The target is ferrous iron transport protein A from Rhodococcus sp. D2-41.

Target sequence: MNLPRRRGGTGLAAAQVGVLVRLGAVEVDGTERLRLAEFGLRPGAVVTVLSHTAGGGRLVGFGANRIVLDRRTAGRLTVEGVA

Starting nanobody, numbered sequentially along the chain: QVQLVETGGGLVQTGGSLRLSCKASGRGFSIYAMGWFRQAPGKERDFVAKISSGDGSTTYADSVKGRFTISRDNASNMVYLLMNNLKPEDTAVYYCAAALIYGDVPFEASIMAYWGQGTQVTVSS

The two are predicted to dock like this:
């Protein structure tokens, strides 16, 4: 049995540090979605939260790349476990 | 990959001015948030100023507000720091830094992806 579910925060903002997750829906407007995709943050990408930053942001790694997202944006990137 | 090279440091008297330049090489300069940090002898590398990749919004350390101005020119891949009314406590090695940042995130050294080699600024009394 593989609960628990997130309680506060959502999406990538709630992901455990060091745990691989797969991005699902990117719940931002079309312009923001395109810019995030330019960074490689698109549905299906496998990413890891590497650390929390000042102000509640997240340092996110995927492959050799790193990007910092503020808390709002990280919360709008839905995630699923990597099966 | 981004390489950063700072120029414009030197010796200046209290109350003087300098403009630091940072030339970025590599693709995608316009998507990077850019900033300046400084490190005085025996101290940690401290935040000075940042400029976002999107709307060009700027943020400054309290100790430099009103005296320093950061700007960027995406056409030439340049970042500048105009430093006015310099004080002896501004003496440091100044570093240009870059990171991929989306949204409003405070700058700290630990999240920067690329660093320049630094340029010395010495403010004499």
């Amino acid at each position: 049995m593989n609960l628990p579910r997130r309680r506060g925060g959502t999406g990538l903002a709630a992901a455990q540090v060091g745990v691989l997750v797969r991005l699902g829906a990117v719940e931002v407007d079309g312009t923001e979605r395109l810019r995030l995709a330019e960074f490689g943050l698109r549905p299906g990408a496998v990413v890891t939260v590497l650390s929390h930053t000042a102000g509640g942001g997240r340092l996110v790694g995927f492959g050799a790349n790193r990007i910092v997202l503020d808390r709002r944006t990280a919360g709008r990137l839905t995630v699923e476990g990597v099966a | 990959q981004v390489q950063l090279v700072e120029t414009g440091g030197g010796l200046v008297q209290t109350g003087g001015s300098l403009r630091l330049s940072c030339k970025a090489s590599g693709r995608g300069f316009s998507i990077y948030a850019m900033g300046w940090f400084r490190q005085a002898p025996g101290k940690e590398r401290d935040f000075v100023a940042k400029i976002s990749s999107g709307d060009g919004s700027t943020t400054y350390a309290d100790s430099v507000k009103g005296r320093f101005t950061i700007s960027r020119d995406n056409a030439s891949n340049m970042v500048y720091l105009l430093m006015n009314n310099l004080k002896p406590e501004d003496t440091a090695v100044y570093y240009c830094a870059a990171a991929l940042i989306y949204g409003d995130v405070p700058f700290e050294a630990s999240i920067m992806a690329y660093w320049g080699q630094g340029t010395q600024v010495t403010v004499s009394s």

All structures and binding outcomes here are computational predictions, and none has been measured.

## Step 1: Position 108

The binder's Glu108, which hydrogen-bonds to the backbone of target Ala54, is changed to Ile. The predicted outcome is essentially no change in engagement, and the starting design remains the template, the best design so far. Ile108 only grazes Ala54, and binder Ile101 loses contact with target Val68. The hydrogen bond therefore appears dispensable.

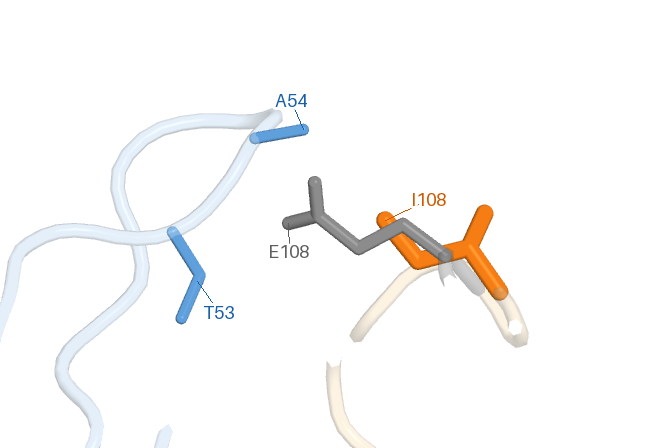
Glu108 to Ile beside target Thr53 and Ala54, with the old side chain gray, the new one orange and target residues blue. Throughout, dashed lines are the polar contacts of just the one model drawn; the text goes by what most predictions agree on, which may be fewer bonds.

## Step 2: Positions 31, 100, 102 and 111

The binder receives Ile31 to Asn, Leu100 to Tyr, Tyr102 to Gly and Ile111 to Thr. In the template, Ile31 touches target Phe39, Leu100 touches Phe39 and Ile67, and Ile111 touches Thr53 and Val68. Tyr102 lies against target Glu32, Arg35, Leu36, Phe39 and Thr73.

The prediction is strongly unfavorable, and the set is discarded. No reliable binding arrangement emerges. Removing so much nonpolar surface is a plausible cause, though no single replacement can be blamed.

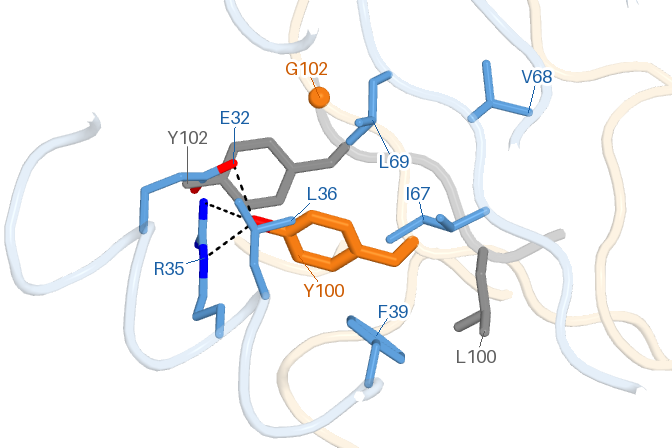
Tyr102 to Gly and Leu100 to Tyr, with target residues including Leu36, Phe39 and Ile67.

## Step 3: Positions 102, 108, 111 and 112

The binder replacements are Tyr102 to Phe, Glu108 to Thr, Ile111 to Leu and Met112 to Ile. Tyr102 hydrogen-bonds to target Glu32 and Glu108 to Ala54, while Ile111 meets Thr53 and Val68, and Met112 has no stable partner.

Once these are made, the binder is expected to grip more loosely, so the template stands. Phe102 keeps the backbone bonds to target Val68 and Asp70 but exchanges Phe39 and Thr73 for Ile67 and Leu69. Leu111 adds target Leu59, while Thr108 and Ile112 make no lasting contact. The loss of both side-chain hydrogen bonds may contribute.

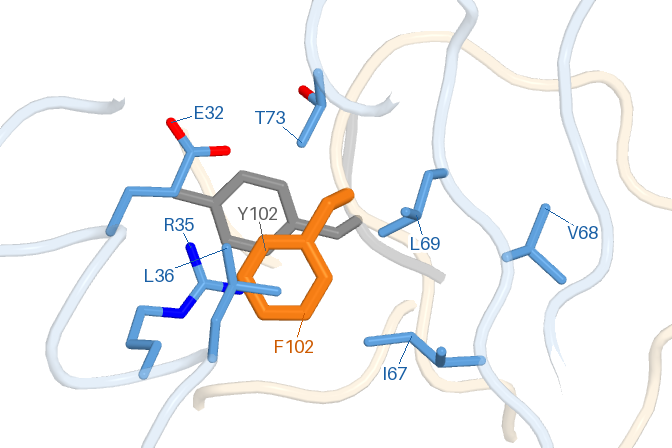
Tyr102 to Phe, with target residues including Glu32, Leu36 and Leu69.

## Step 4: Position 106

Binder Pro106, resting on target Ala54 and Gly55, becomes Asp. The variant is predicted to perform on par with the template, which is retained. Asp106 has no stable contact, but binder Glu108 now packs against Ala54, perhaps compensating for the proline.

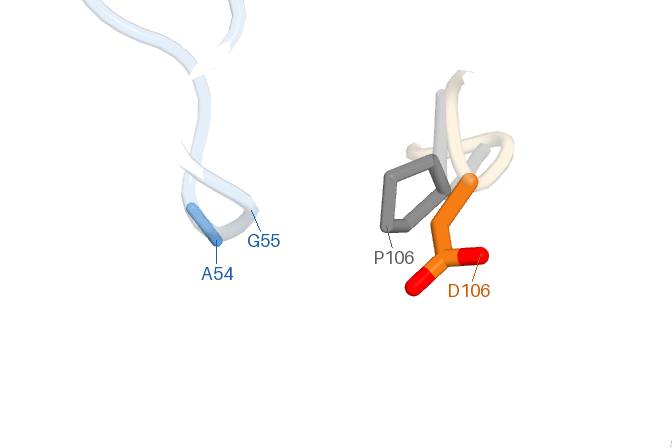
Pro106 to Asp beside target Ala54 and Gly55.

## Step 5: Position 102

Binder Tyr102 to Leu is made alone, replacing the ring that spans target Glu32, Arg35, Leu36, Phe39 and Thr73. Computed engagement is about the same, and the template is kept.

Leu102 retains Arg35, Leu36, Thr73 and the backbone bonds to target Val68 and Asp70, while binder Ser53 gains a hydrogen bond to Arg35. An aliphatic side chain seems sufficient here, without the ring or its bond to Glu32.

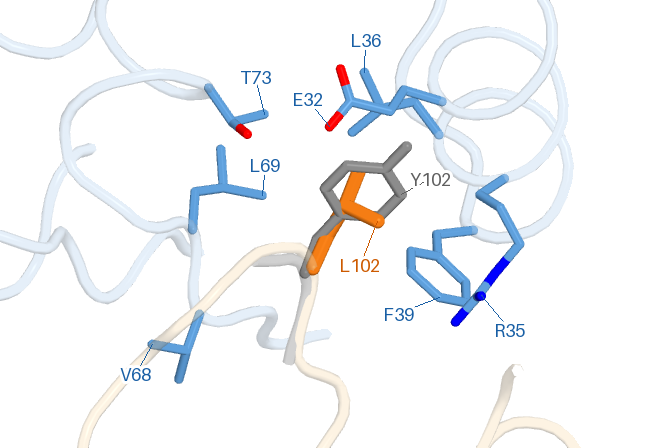
Tyr102 to Leu, with target residues including Glu32, Arg35, Leu36 and Thr73.

## Step 6: Positions 31, 99, 102 and 113

The binder takes Ile31 to Asn, Ala99 to Ile, Tyr102 to Ile and Ala113 to Gln. Ile31 touches target Phe39 and Tyr102 covers the helical surface around Leu36, whereas neither alanine has a stable contact.

The prediction is favorable, and all four replacements enter the new template. Ile99 reaches target Arg66 and Val68, and Gln113 also meets Arg66. Asn31 stays on Phe39, and Ile102 contacts Arg35, Leu36, Leu69 and Thr73 with its backbone bonds intact, although binder Ile111 leaves Thr53. Longer side chains at the former alanines plausibly extend the interface, but their contribution is not isolated.

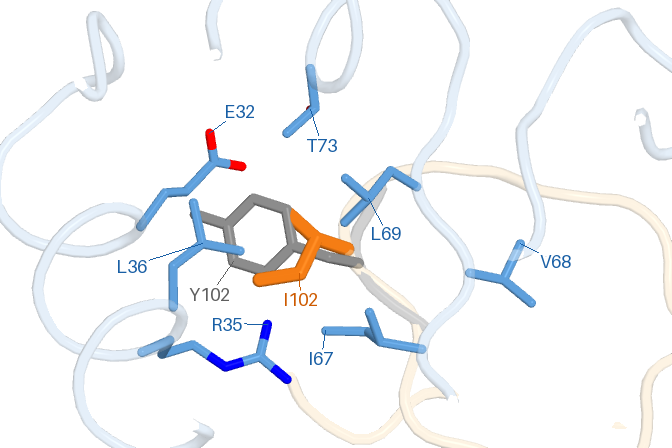
Tyr102 to Ile, with target residues including Arg35, Leu36, Leu69 and Thr73.

## Step 7: Positions 101, 103, 111 and 113

The binder changes are Ile101 to Val, Gly103 to Gln, Ile111 to Thr and Gln113 to Thr. Both isoleucines contact target Val68, Gly103 grazes Asp70, and Gln113 lies against Arg66.

With these in place, the modelled grip is far looser, and the template is unchanged. The complex has no dependable geometry. Reduced nonpolar cover of Val68, or crowding where the glycine was, could be responsible.

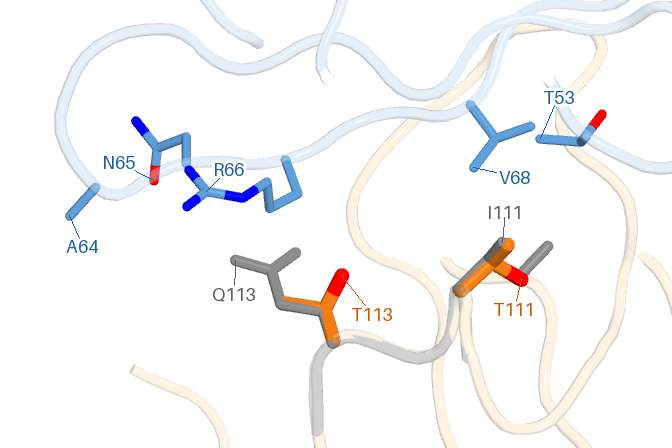
Gln113 to Thr and Ile111 to Thr, laid onto the template's pose, with target residues including Arg66 and Val68.

## Step 8: Position 113

Binder Gln113, in contact with target Arg66, becomes Pro. This variant is predicted to perform worse than the template and is dropped. Pro113 still touches Arg66, but binder Ile111 shifts from target Val68 to Thr53. Proline restricts the backbone and cannot donate hydrogen bonds, so it may hold the loop in a less suitable shape.

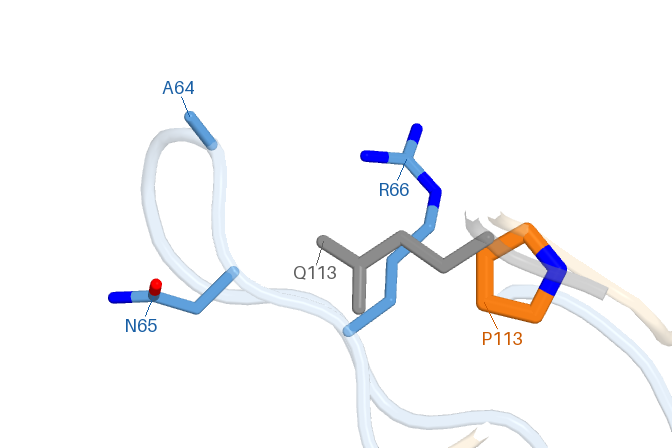
Gln113 to Pro beside target Ala64, Asn65 and Arg66.

## Step 9: Positions 31, 101, 103 and 105

The binder receives Asn31 to Trp, Ile101 to Val, Gly103 to Leu and Val105 to Ile. The original residues touch, respectively, target Phe39, Val68, Asp70 (lightly), and both Val68 and Asp70.

The predicted outcome is a large loss, and none is kept. No trustworthy pose is available to explain it. This set shares with step 7 both Val101 and the removal of Gly103, leaving either under suspicion.

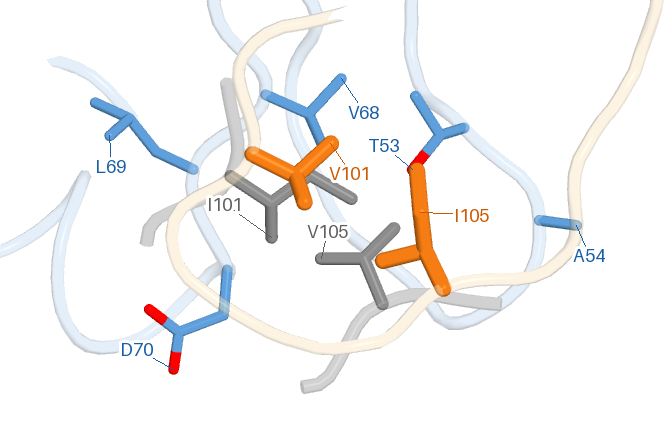
Val105 to Ile and Ile101 to Val, with target residues including Val68 and Asp70.

## Step 10: Position 105

Binder Val105, which sits against target Val68 and Asp70, is changed to Phe. The computed effect is unfavorable, and valine stays.

Phe105 additionally reaches target Gly55, Gly57 and Leu69. However, binder Ile102 loses Arg35 and Thr73, and binder Ile111 loses Val68. The ring appears to win its contacts by displacing other parts of the loop.

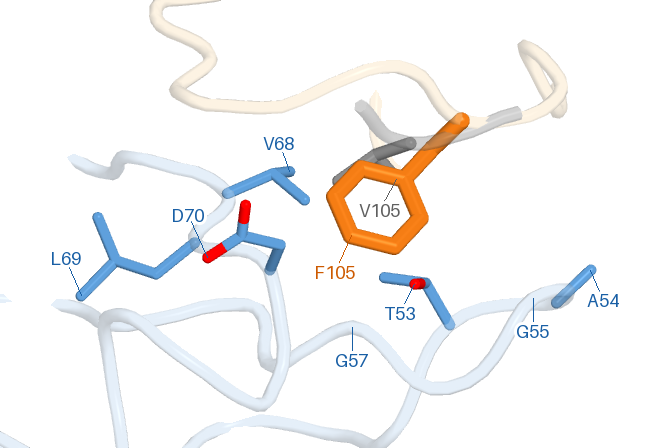
Val105 to Phe, with target residues including Gly55, Gly57, Val68 and Asp70.

## Step 11: Position 111

Binder Ile111, in contact with target Val68, is shortened to Val. The binder is then expected to grip more tightly, and this variant becomes the template.

Val111 touches both Leu59 and Val68 on the target's strands, and binder Glu108 gains contact with Thr53. A smaller side chain that remains nonpolar may let the loop settle more closely onto this surface.

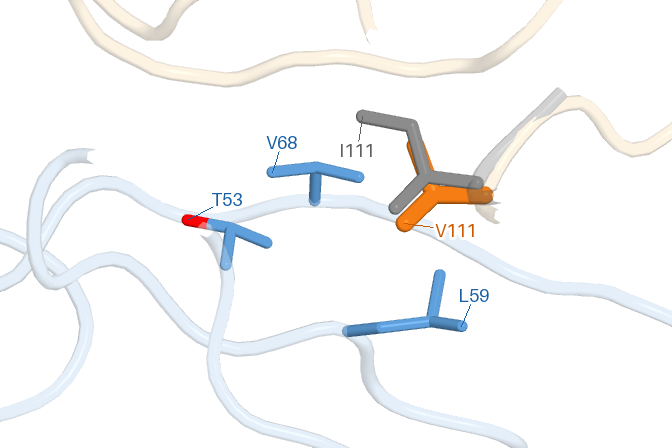
Ile111 to Val beside target Thr53, Leu59 and Val68.

## Step 12: Position 54

Binder Gly54, in CDR2 and without a stable target contact, becomes Ser. Predicted performance matches the template closely, and the glycine is retained. Ser54 only brushes target Arg35, while binder Gln113 loses its packing against Asn65. The position seems peripheral.

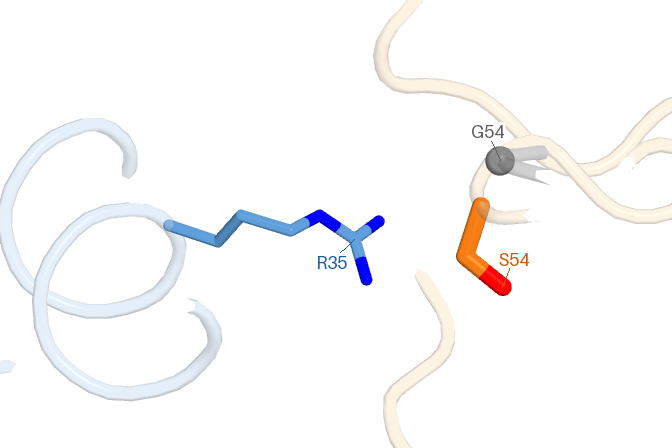
Gly54 to Ser near target Arg35.

## Step 13: Position 114

Binder Tyr114, which lightly touches target Asn65, is changed to His. The predicted outcome is a loss of engagement, so tyrosine stays.

His114 has no lasting contact. Binder Ile99 leaves target Arg66, and binder Gln113 loses both Asn65 and a hydrogen bond to the Ala64 backbone. The tyrosine probably matters by positioning its neighbors.

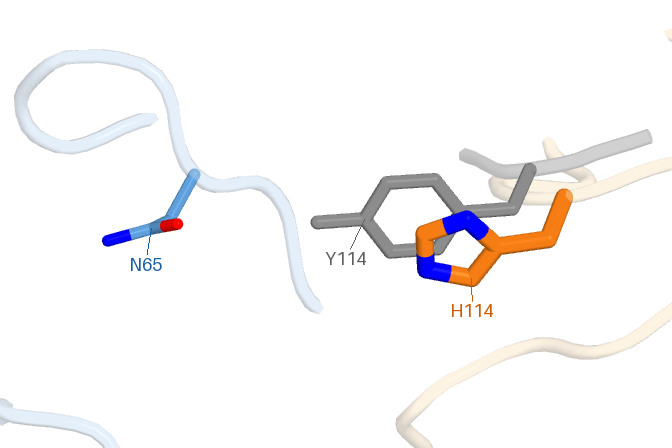
Tyr114 to His near target Asn65.

## Step 14: Positions 31, 102, 103 and 111

The binder replacements are Asn31 to His, Ile102 to Gln, Gly103 to Arg and Val111 to Gln. In this template, Asn31 touches target Phe39 and hydrogen-bonds to Arg35 and Glu38. Ile102 lies among target residues including Leu36 and Leu69, Gly103 grazes Asp70, and Val111 covers Leu59 and Val68.

The prediction is strongly unfavorable, and the set is rejected. The binder finds no convincing placement. Polar glutamines probably suit these nonpolar patches poorly, although Gly103 is also removed.

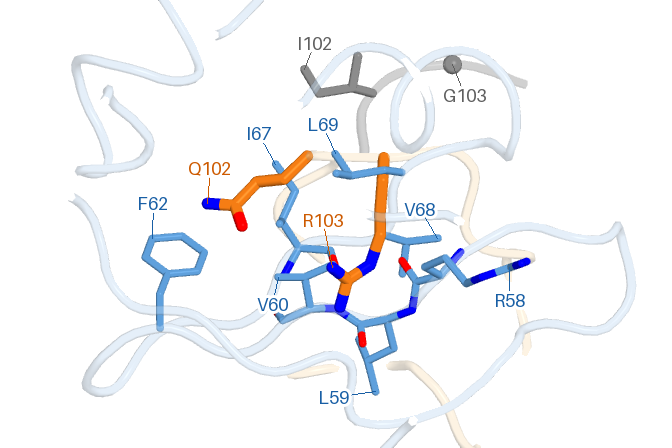
Ile102 to Gln and Gly103 to Arg, laid onto the template's pose, with target residues including Ile67, Val68 and Leu69.

## Step 15: Positions 53, 101, 103 and 104

The binder takes Ser53 to Gly, Ile101 to Val, Gly103 to Thr and Asp104 to Pro. Ser53 hydrogen-bonds to target Arg35, and Ile101 brushes Arg35, Ile67 and Val68. Gly103 grazes target Asp70, to which the Asp104 backbone hydrogen-bonds.

The expected grip is far looser, and the template stands. Thr103 gains a bond to Asp70 and Val101 makes only light contact, while Gly53 and Pro104 disengage. Binder Ile102 loses Thr73 and its backbone bonds to Val68 and Asp70. Disruption of this backbone pairing is the likeliest explanation.

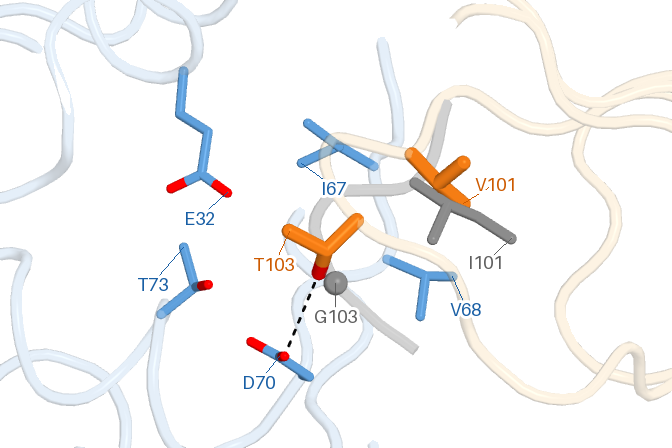
Ile101 to Val and Gly103 to Thr, with target residues including Ile67, Val68 and Asp70.

## Step 16: Positions 100, 102, 103 and 114

The binder changes are Leu100 to Ile, Ile102 to Thr, Gly103 to Ala and Tyr114 to Arg. Leu100 contacts target Phe39 and Ile67, and Ile102 contacts Leu36 and its surroundings; both pair with the Val68 backbone. Gly103 and Tyr114 graze target Asp70 and Asn65, respectively.

The variant is predicted to perform far worse and is discarded. With no reliable pose, the cause is uncertain, but both backbone-pairing residues and the adjoining glycine are altered together.

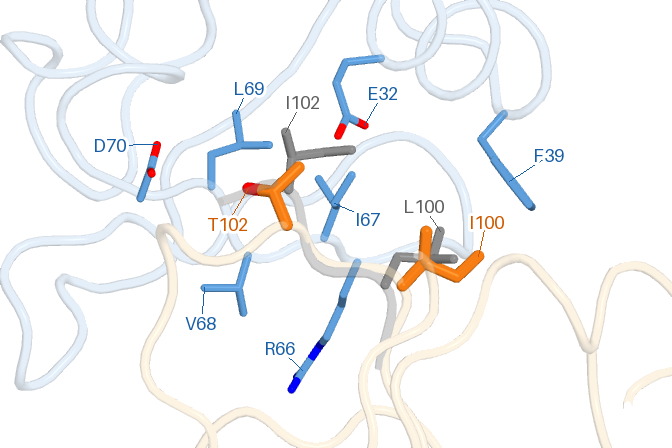
Ile102 to Thr and Leu100 to Ile, laid onto the template's pose, with target residues including Phe39, Ile67 and Val68.

## Step 17: Position 101

Binder Ile101, only lightly touching target Arg35, Ile67 and Val68, becomes Trp. The predicted outcome is improved engagement, and the replacement is adopted.

Trp101 packs against Val68. Elsewhere, binder Asp104 loses its bond to Asp70, Val105 leaves Val68, and Glu108 leaves Thr53. The broad indole ring may cover Val68 well enough to outweigh these losses.

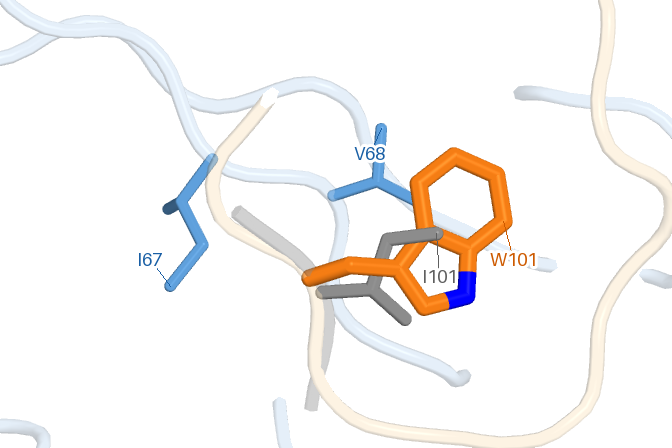
Ile101 to Trp beside target Ile67 and Val68.

## The resulting design

The best design carries Ile31 to Asn, Ala99 to Ile, Ile101 to Trp, Tyr102 to Ile, Ile111 to Val and Ala113 to Gln. It is predicted to bind far better than the starting nanobody, with a confidently modelled interface.

Final sequence: QVQLVETGGGLVQTGGSLRLSCKASGRGFSNYAMGWFRQAPGKERDFVAKISSGDGSTTYADSVKGRFTISRDNASNMVYLLMNNLKPEDTAVYYCAAILWIGDVPFEASVMQYWGQGTQVTVSS

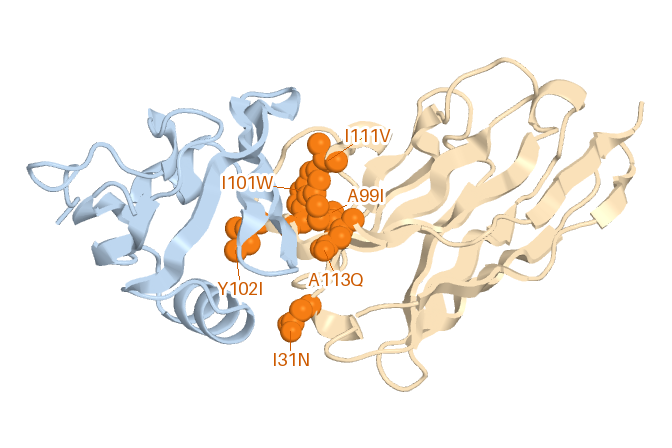
The final complex, with the target pale blue, the binder pale orange and side chains that differ from the start as orange spheres.

## What the target asks of a binder

The predictions favor a CDR3 whose backbone pairs with target Val68 and Asp70 through binder positions 100 and 102. Nonpolar side chains accompany this pairing: Leu100 against target Phe39 and Ile67, and Ile102 against Leu36, Ile67, Leu69 and Thr73, with Leu or Tyr also tolerated at 102. Around target Val68, they favor a large aromatic residue at binder position 101 and a compact nonpolar one at 111.

Binder Ile99 and Gln113 extend the interface to target Arg66, apparently supported by Tyr114, although they were only introduced as part of a set. At the helical edge, binder Asn31 meets target Phe39 and Ser53 bonds to Arg35. Binder positions 54, 106 and 108 each tolerate a replacement.

The predictions disfavor Phe at 105, Pro at 113 and His at 114, each of which disturbs contacts elsewhere. Every variant that replaces Gly103 or Leu100, or puts Gly or a polar non-aromatic residue at 102 or 111, is predicted to bind far worse. Those changes always come with others, so they are risks whose individual costs remain unknown.